Substitutions in a nanobody against Pyrobaculum aerophilum Cas2

The target was the CRISPR-associated endoribonuclease Cas2 1 from Pyrobaculum aerophilum: MIWLAVYDIEDDGERAKASAILQAWGFVRVQRSFYVGRMPRGKAADLLKILQRHVKSGHIALIPITDELLAKALELGRPPYAPLKPPKYAQIYVV

The starting binder was a nanobody (VHH): QWQLVESGGGLVQAGGSLRLSCTASGFTVSDYLTGWYRQTAGNEREWVAFITPDGTEIYADSVKGRFTISRDNAKNTVYLQMNSLKPEDTAVYYCATIEQSRGYQRRYWGQGTPVTVSS

Predicted structure:
């Protein structure tokens, strides 16, 4: 299952932690606060619990999407980090 | 060209301590998110601890309070100090660095260093 991770976090320290946790969990950065990852729903729920422990303010969403819907994304310009496309299965999972 | 070499694994008694090292070459380790994963046979790699370029440390719940990640920029090395070790900490420990550049993101892995904690 593909997950879109987006957040709006004002605290610089908490924002750095959210970015680090998402990347450590196999998410690929597309924009400063926009990530894409592939994992089962149970692992995405565990990820959200970890994020909650490190981010006390702001908003984080993990949004499920299909490969087909993501492939139909409409874009203008280039993403500043990685391309917005269906990610491969990460070599990294959390138990 | 980017390389990570782990060392410091071995056999240790439960309750003991071990210090893992991860030395980077071809890049400056403090510029990137770097840390540790572990893997047991038949399972996927589990994140353990990471350190950000600005020095923020992040730990998995299973190791928080027992493990400490640190970085020595002069030696281009990241350490994992593992205290109060338990048999469930037995795994192959991998160092990883995440390169984030405009246009791509890549993960670099070390070869792994095995750790065995006997009861």
């Amino acid at each position: 299952m593909i997950w879109l991770a987006v957040y709006d976090i004002e605290d610089d320290g908490e924002r750095a932690k959210a970015s680090a946790i998402l990347q450590a969990w196999g998410f690929v950065r597309v924009q400063r606060s926009f990530y894409v990852g592939r994992m089962p729903r149970g692992k995405a729920a565990d990820l959200l619990k970890i994020l909650q422990r490190h981010v006390k303010s702001g908003h984080i969403a993990l949004i499920p999407i299909t490969d087909e819907l993501l492939a139909k994304a409409l874009e203008l310009g280039r993403p500043p980090y990685a391309p917005l496309k269906p990610p491969k299965y990460a070599q990294i999972y959390v138990v | 060209q980017w390389q990570l070499v782990e060392s410091g694994g071995g056999l240790v008694q439960a309750g003991g301590s071990l210090r893992l090292s991860c030395t980077a070459s071809g890049f400056t380790v403090s510029d990137y998110l770097t840390g540790w994963y572990r893997q047991t046979a038949g399972n996927e790699r589990e994140w353990v601890a990471f350190i950000t370029p600005d020095g923020t440390e992040i730990y998995a719940d299973s190791v928080k309070g027992r493990f400490t990640i640190s970085r020595d920029n002069a030696k281009n090395t990241v350490y994992l100090q593992m205290n109060s070790l338990k048999p469930e900490d037995t795994a192959v420990y991998y160092c990883a660095t995440i390169e984030q550049s405009r246009g791509y993101q890549r993960r670099y892995w070390g070869q792994g260093t095995p750790v065995t904690v006997s009861s």

The site centred on a target helix bearing Lys17, Ala20, Ile21, Gln23 and Ala24. Around it lay the target's strand residues Val28 and Arg29, Arg53 in another helix, and loops carrying Tyr81 and Ile92. The nanobody met this surface with its three variable loops (CDR1 to CDR3) and part of its framework. Numbering is sequential along each chain and follows no antibody scheme.

Structures and outcomes alike were a model's in silico predictions, not measurements. Each design was made from the running best, initially the starting nanobody, and compared with it.

With L33D introduced, the predicted verdict for binding was a large impairment. Leu33, in CDR1, had rested against target Ala20, whereas the aspartate variant could not be placed reliably on the target. A carboxylate is costly to strip of water, and an alanine methyl group offers nothing in return, which may explain the loss. The substitution was discarded.

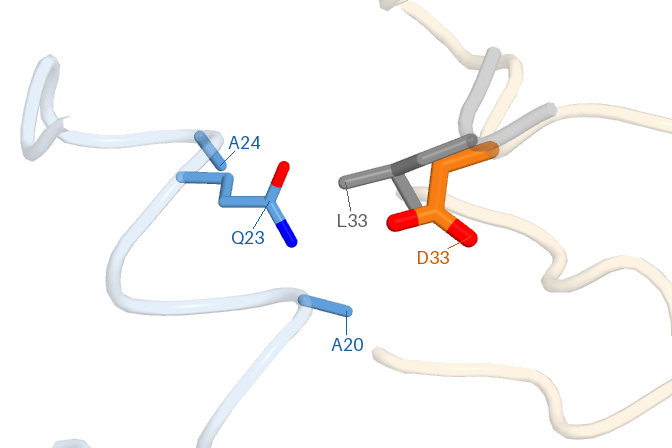
L33D beside target Ala20, Gln23 and Ala24, with the old side chain gray, the new one orange and target residues blue. Throughout, dashed lines are the polar contacts of just the one model drawn; a bond that most other predictions lack is treated as absent in the text.

As a result of L33F+F50P+G103D, predicted affinity was lost. Binder Leu33 and CDR2's Phe50 had covered target Ala20 and Ala24, while CDR3's Gly103 made a backbone-to-backbone hydrogen bond with target Tyr81. The variant's placement was uncertain. Proline removes an aromatic surface and replacing glycine restricts the backbone, but no single substitution could be blamed, and none was kept.

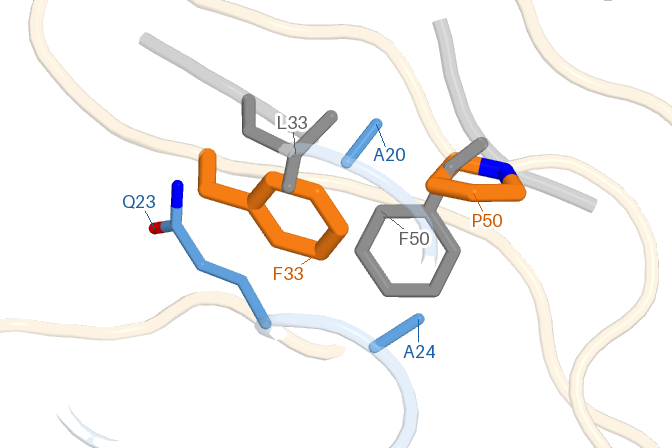
L33F and F50P beside target Ala20, Gln23 and Ala24.

Per the model, D31N+P53N probably left affinity about the same. Neither position, in CDR1 and CDR2 respectively, touched the target consistently before or after. Elsewhere, binder Gln100 lost its hydrogen bond to target Gln23 without evident cost. The starting design remained the running best.

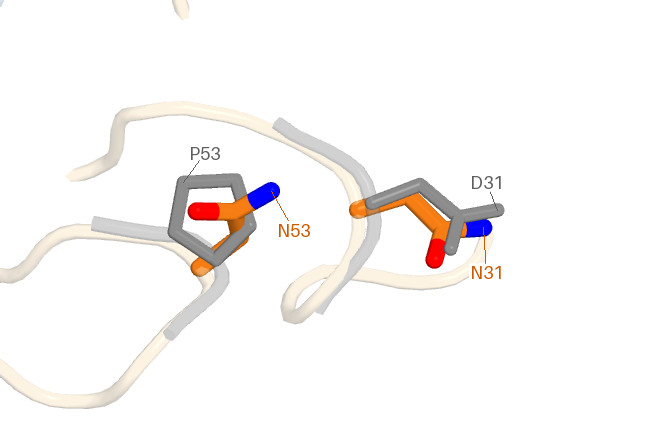
D31N and P53N, with no target residue near enough to draw.

When T56L was introduced, the computed verdict was essentially no change in binding. Threonine and leucine at this CDR2 position both lay against target Lys17, so the larger, more hydrophobic side chain apparently added little. Thr56 stayed.

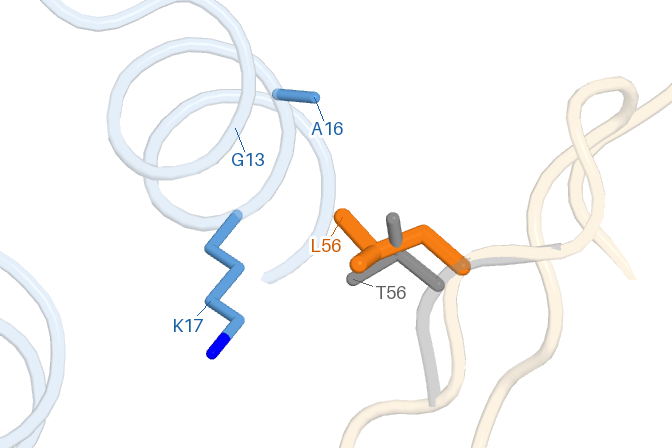
T56L beside target Gly13, Ala16 and Lys17.

Following I98L, modelled affinity fell. Both isomers leaned on target Gln23 from CDR3, but binder Gln100 lost its hydrogen bond to that residue. New contacts, from binder Arg106 to target Tyr93 and from binder Gln111 to the backbone of target Val95, did not compensate. Because D31N+P53N had lost the same bond harmlessly, isoleucine's shape may have mattered more. Ile98 was retained.

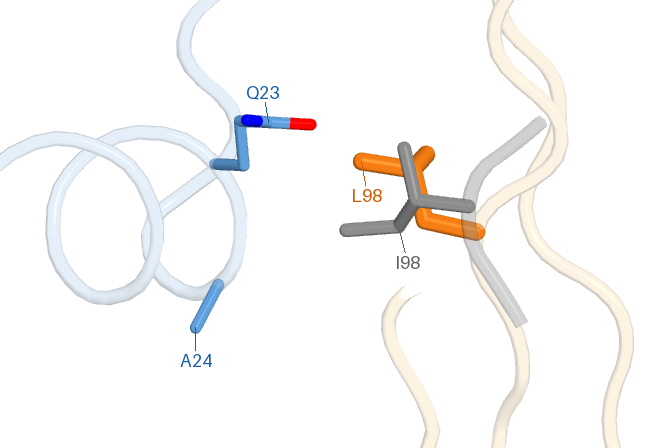
I98L beside target Gln23 and Ala24.

According to the model, F50Y+I58Y probably lowered affinity greatly. In CDR2, Phe50 had contacted target Ala24, and Ile58 had contacted target Lys17 and Ile21. No dependable complex emerged with the tyrosines. Two added hydroxyls, and extra bulk at 58, may have fitted poorly against this largely nonpolar patch. The pair was dropped.

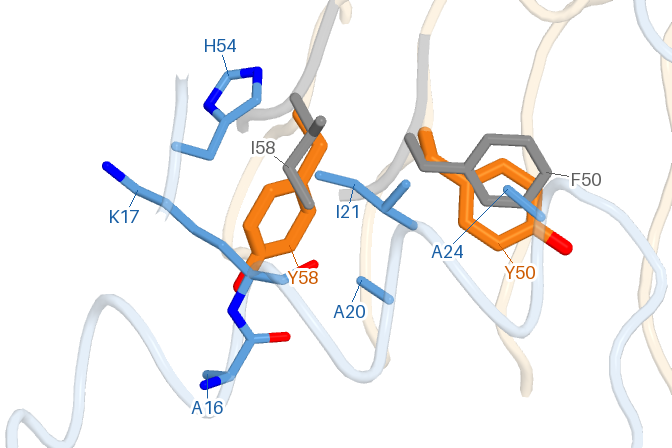
F50Y and I58Y near target Lys17, Ala20, Ile21 and Ala24.

Once D54I+Q100F+Q105Y was introduced, the predicted verdict was severely impaired binding. CDR2's Asp54 had only grazed target Ala16, but both CDR3 glutamines had hydrogen-bonded to target Gln23. Binder Gln100 also lay against target Arg29 and Tyr81, and binder Gln105 against target Val28. Aromatic rings may have been too bulky to replace these amides, although the variant gave no trustworthy structure to check. It was set aside.

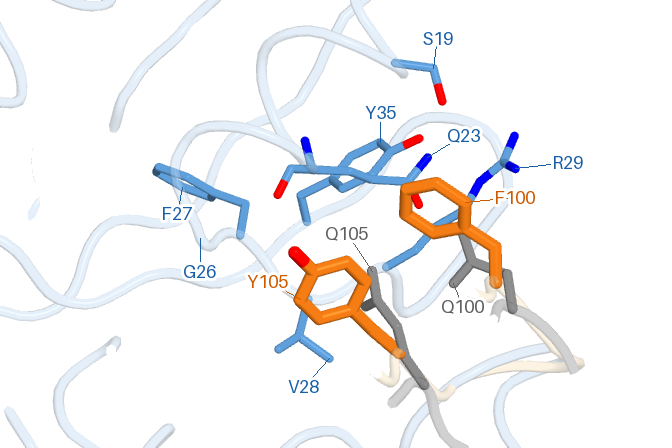
Q100F and Q105Y laid onto the earlier design's pose, near target Gln23, Val28 and Arg29.

As a result of Q100H+R102W, much of the expected affinity was lost. Binder Gln100 had engaged target Gln23, Arg29 and Tyr81, while Arg102, also in CDR3, brushed target Pro80 and Tyr81. The new binding arrangement was unresolved. Rigid rings perhaps fitted this region less readily than flexible polar side chains, and neither was kept.

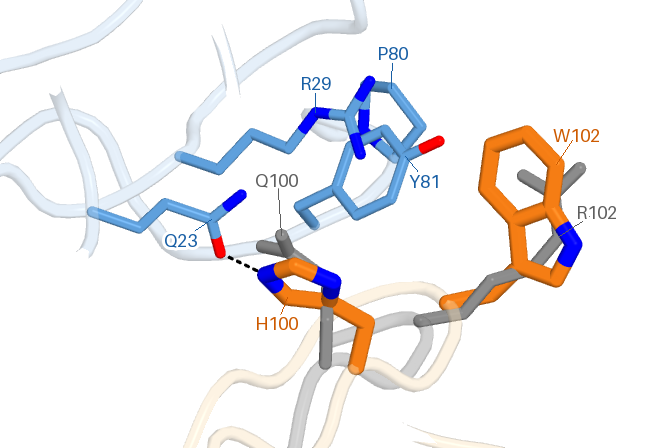
Q100H and R102W beside target Gln23, Arg29, Pro80 and Tyr81.

The model indicated that T52Y+Q100P+S101V probably reduced affinity sharply. Binder Thr52 and Ser101 had made only glancing contact with target Ala20 and Tyr81, respectively, and the well-connected Gln100 was again replaced. The variant found no convincing position. Tyrosine could have crowded the helix, or proline could have distorted CDR3. The running best was unchanged.

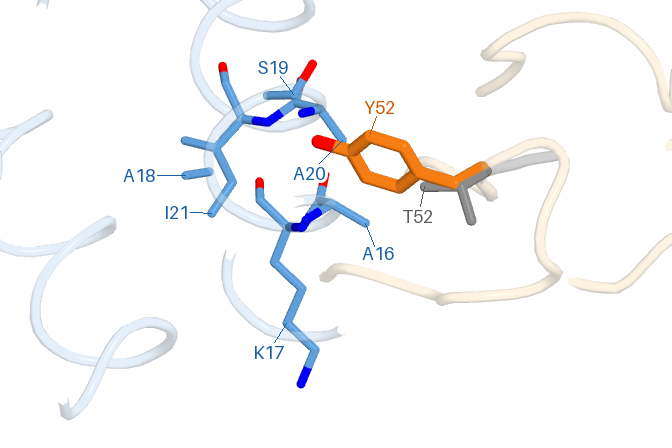
T52Y laid onto the earlier design's pose, beside target residues Ala16 to Ile21.

With L33N+I58V introduced, the predicted verdict for binding was improvement. Binder Asn33 only skimmed target Ala20 and Gln23, where leucine had pressed on Ala20, and binder Val58 preserved the contacts with target Lys17 and Ile21. Less bulk may have let the helix settle more comfortably, and asparagine lacks the charge of the aspartate tried earlier. Neither substitution was tested alone, and both passed into the new running best.

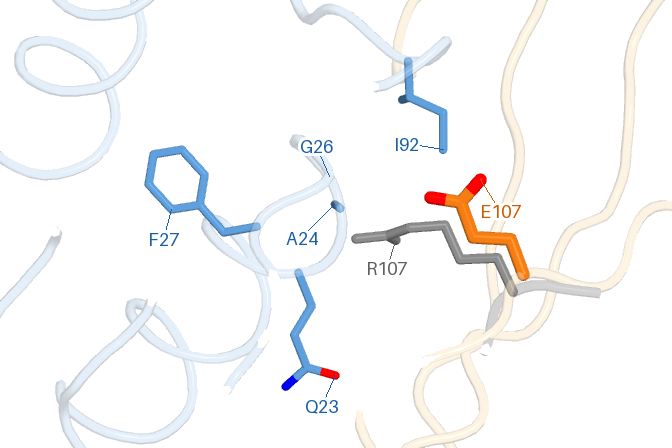
R107E beside target Gln23, Gly26 and Ile92.

That improvement came one design later than S101T+R107E, which was still made from the starting nanobody and lowered predicted affinity. Binder position 101 stayed in marginal contact with target Tyr81. CDR3's Arg107 had hydrogen-bonded to the backbone of target Gln23 and lain against target Gly26, whereas Glu107 touched target Ile92 instead, and binder Gln100 lost its bond to Gln23. Glutamate cannot replace arginine as a hydrogen-bond donor, a plausible cause. That pair was discarded, so only L33N+I58V went forward.

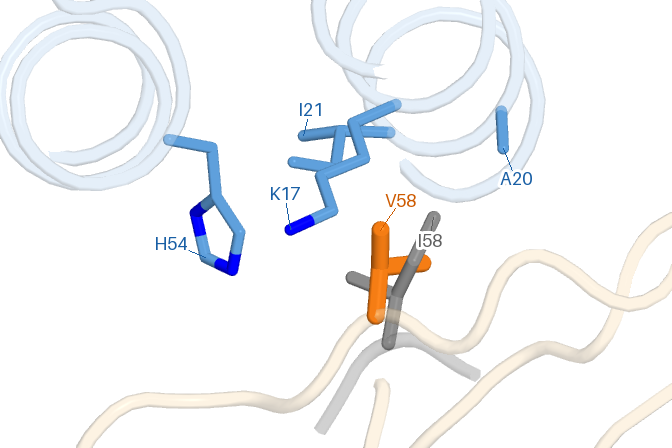
I58V beside target Lys17, Ala20, Ile21 and His54.

Per the model, V58E+Y59L+G103M probably lowered affinity by a wide margin. Binder Val58 had rested on target Lys17 and Ile21, binder Tyr59 had grazed target His54, and binder Gly103 had bonded to the backbone of target Tyr81. The variant could not be positioned with confidence. A charge beside target Ile21 and the loss of glycine's flexibility were both plausible causes. All three substitutions were dropped.

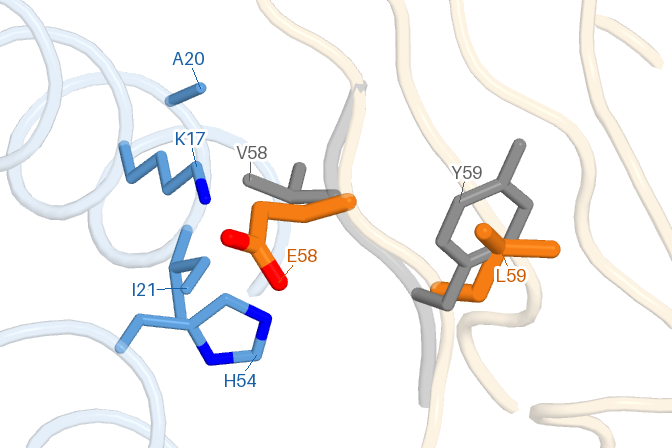
V58E and Y59L laid onto the earlier design's pose, near target Lys17, Ile21 and His54.

When V29F+N33L+S101R was introduced, the computed verdict was impaired binding. Binder positions 29 and 101 made no consistent contact before or after, while the restored Leu33 pressed on target Ala20 and Gln23. Binder Lys64 no longer sat near the like charge of target Arg53, yet the design still fared worse. This fitted a preference for asparagine at 33 without proving it, and the running best stood.

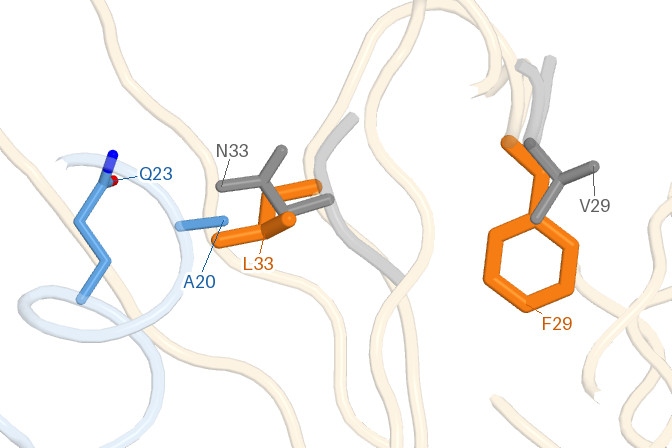
N33L and V29F, with target Ala20 and Gln23.

Following I98V+R107G, predicted affinity dropped steeply. Binder Ile98 had leaned on target Gln23, while binder Arg107 bonded to its backbone and touched target Gly26. Shortening one side chain and deleting the other presumably removed support at the end of the helix, though no reliable complex was available to confirm it. Neither was kept.

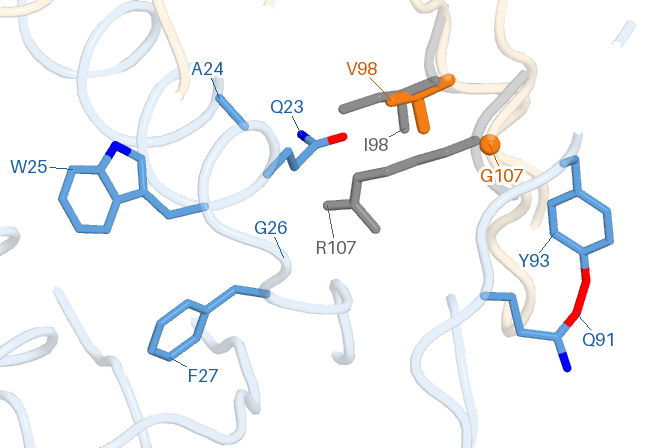
I98V and R107G laid onto the earlier design's pose, near target Gln23, Ala24 and Gly26.

According to the model, P53N probably boosted affinity. Neither residue at this CDR2 position held a target contact, but binder Phe50 gained contacts with target Ala20 and Gln23, and binder Thr52 settled onto target Ala20. Meanwhile binder Gln105 lost a hydrogen bond to the backbone of target Arg29, and binder Trp109 left target Tyr93. Removing proline may have freed CDR2 to approach the helix. The benefit seemed to depend on context, since D31N+P53N had not helped the starting design. This became the running best.

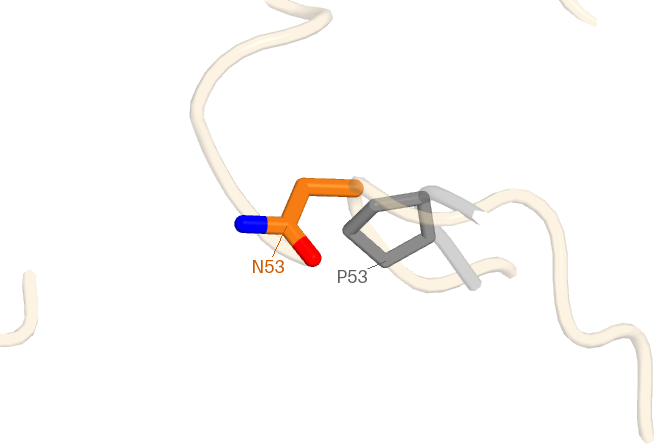
P53N, with no target residue close enough to show.

With T52V introduced, the predicted verdict was a large impairment of binding. Both side chains sat against target Ala20, and framework Arg45 gained a contact with target Ile92, so the contacts did not explain the result. Valine nearly matches threonine in shape, which suggested that the hydroxyl mattered, perhaps in organising CDR2. Thr52 stayed.

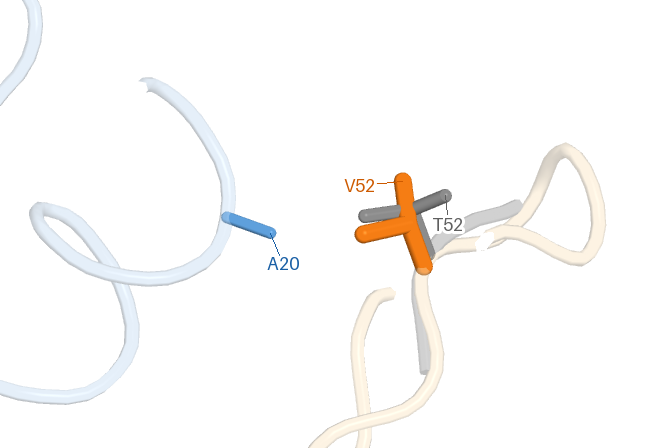
T52V beside target Ala20.

As a result of D31N+D54N, computed affinity was neither appreciably gained nor lost. These CDR1 and CDR2 positions had no lasting target contact as either acids or amides, so their charges apparently contributed little. The pair was not carried forward.

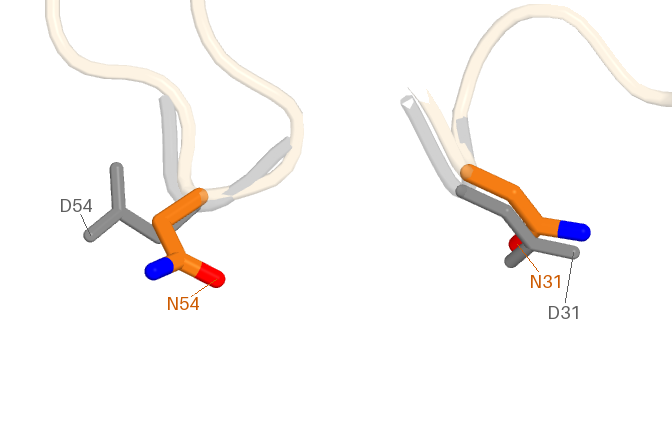
D31N and D54N, with no target residue within drawing range.

The model indicated that F50W+T56E probably cut affinity drastically. Binder Phe50 had spanned target Ala20, Gln23 and Ala24, and binder Thr56 had met target Ala16 and Lys17. The variant had no well-defined bound position. Glutamate could in principle pair with that lysine, but the larger indole or the cost of burying a charge may have outweighed any benefit. Both were discarded.

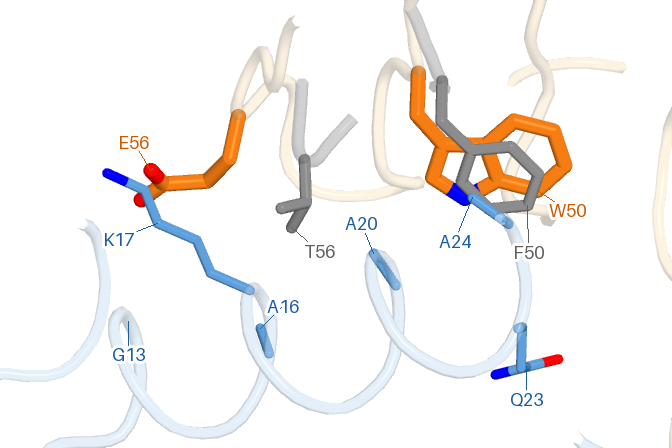
F50W and T56E near target Ala16, Lys17, Ala20, Gln23 and Ala24.

Once S30G+E57I+S101R was introduced, the predicted verdict was improved binding. Binder position 30 still had no steady contact, while positions 57 and 101 still only brushed target Lys17 and Tyr81, respectively. The contacts therefore offered no explanation. Altered loop flexibility or a more positive net charge might have contributed, and all three substitutions were kept.

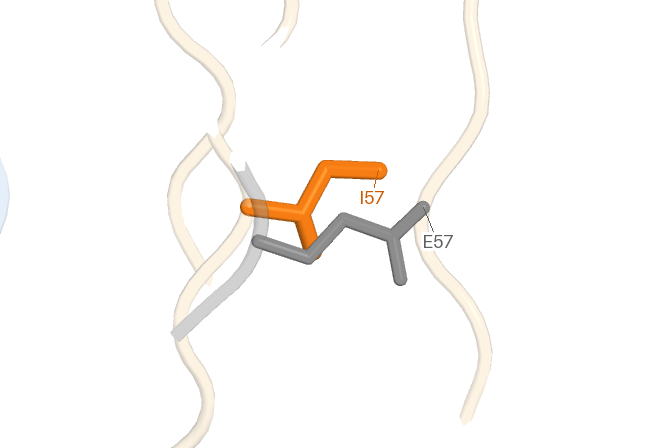
E57I, with no target residue near enough to draw.

The overall best design carried S30G+L33N+P53N+E57I+I58V+S101R and was predicted to bind far better than the start: QWQLVESGGGLVQAGGSLRLSCTASGFTVGDYNTGWYRQTAGNEREWVAFITNDGTIVYADSVKGRFTISRDNAKNTVYLQMNSLKPEDTAVYYCATIEQRRGYQRRYWGQGTPVTVSS

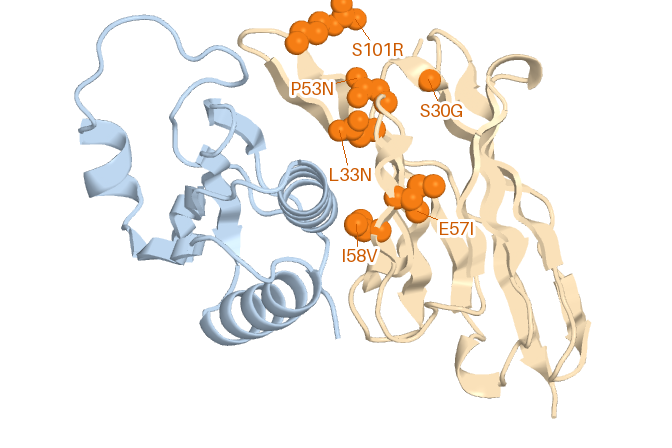
The final complex, with the target pale blue, the binder pale orange and side chains that differ from the start as orange spheres.

The predictions favored a close, uncrowded fit along the target helix. In the confidently modelled final complex, binder Phe50, Thr52, Thr56 and Val58 covered its face from Ala16 to Ala24. Target Gln23 was a focal point, with binder Asn33 hydrogen-bonding to it, Ile98 resting against it and Arg107 bonding to its backbone. In CDR3, Gln100 and Gly103 held target Tyr81, Arg102 met target Pro80, and Gln105 met target Val28. The framework, never varied, contributed Tyr37 and Trp47 around target Ala24, Tyr37 and Trp109 on target Ile92, and a salt bridge from Asp61 to target Arg53.

On the binder, the predictions thus favored a neutral amide at 33, phenylalanine at 50, threonine at 52, asparagine at 53 in the later background, a compact hydrophobic residue at 58 and isoleucine at 98. Single substitutions argued against Asp33, Val52 and Leu98. Combined substitutions argued, less directly, against larger aromatics or new acidic groups facing the helix, and against replacing Gln100, Gly103, Gln105 or Arg107.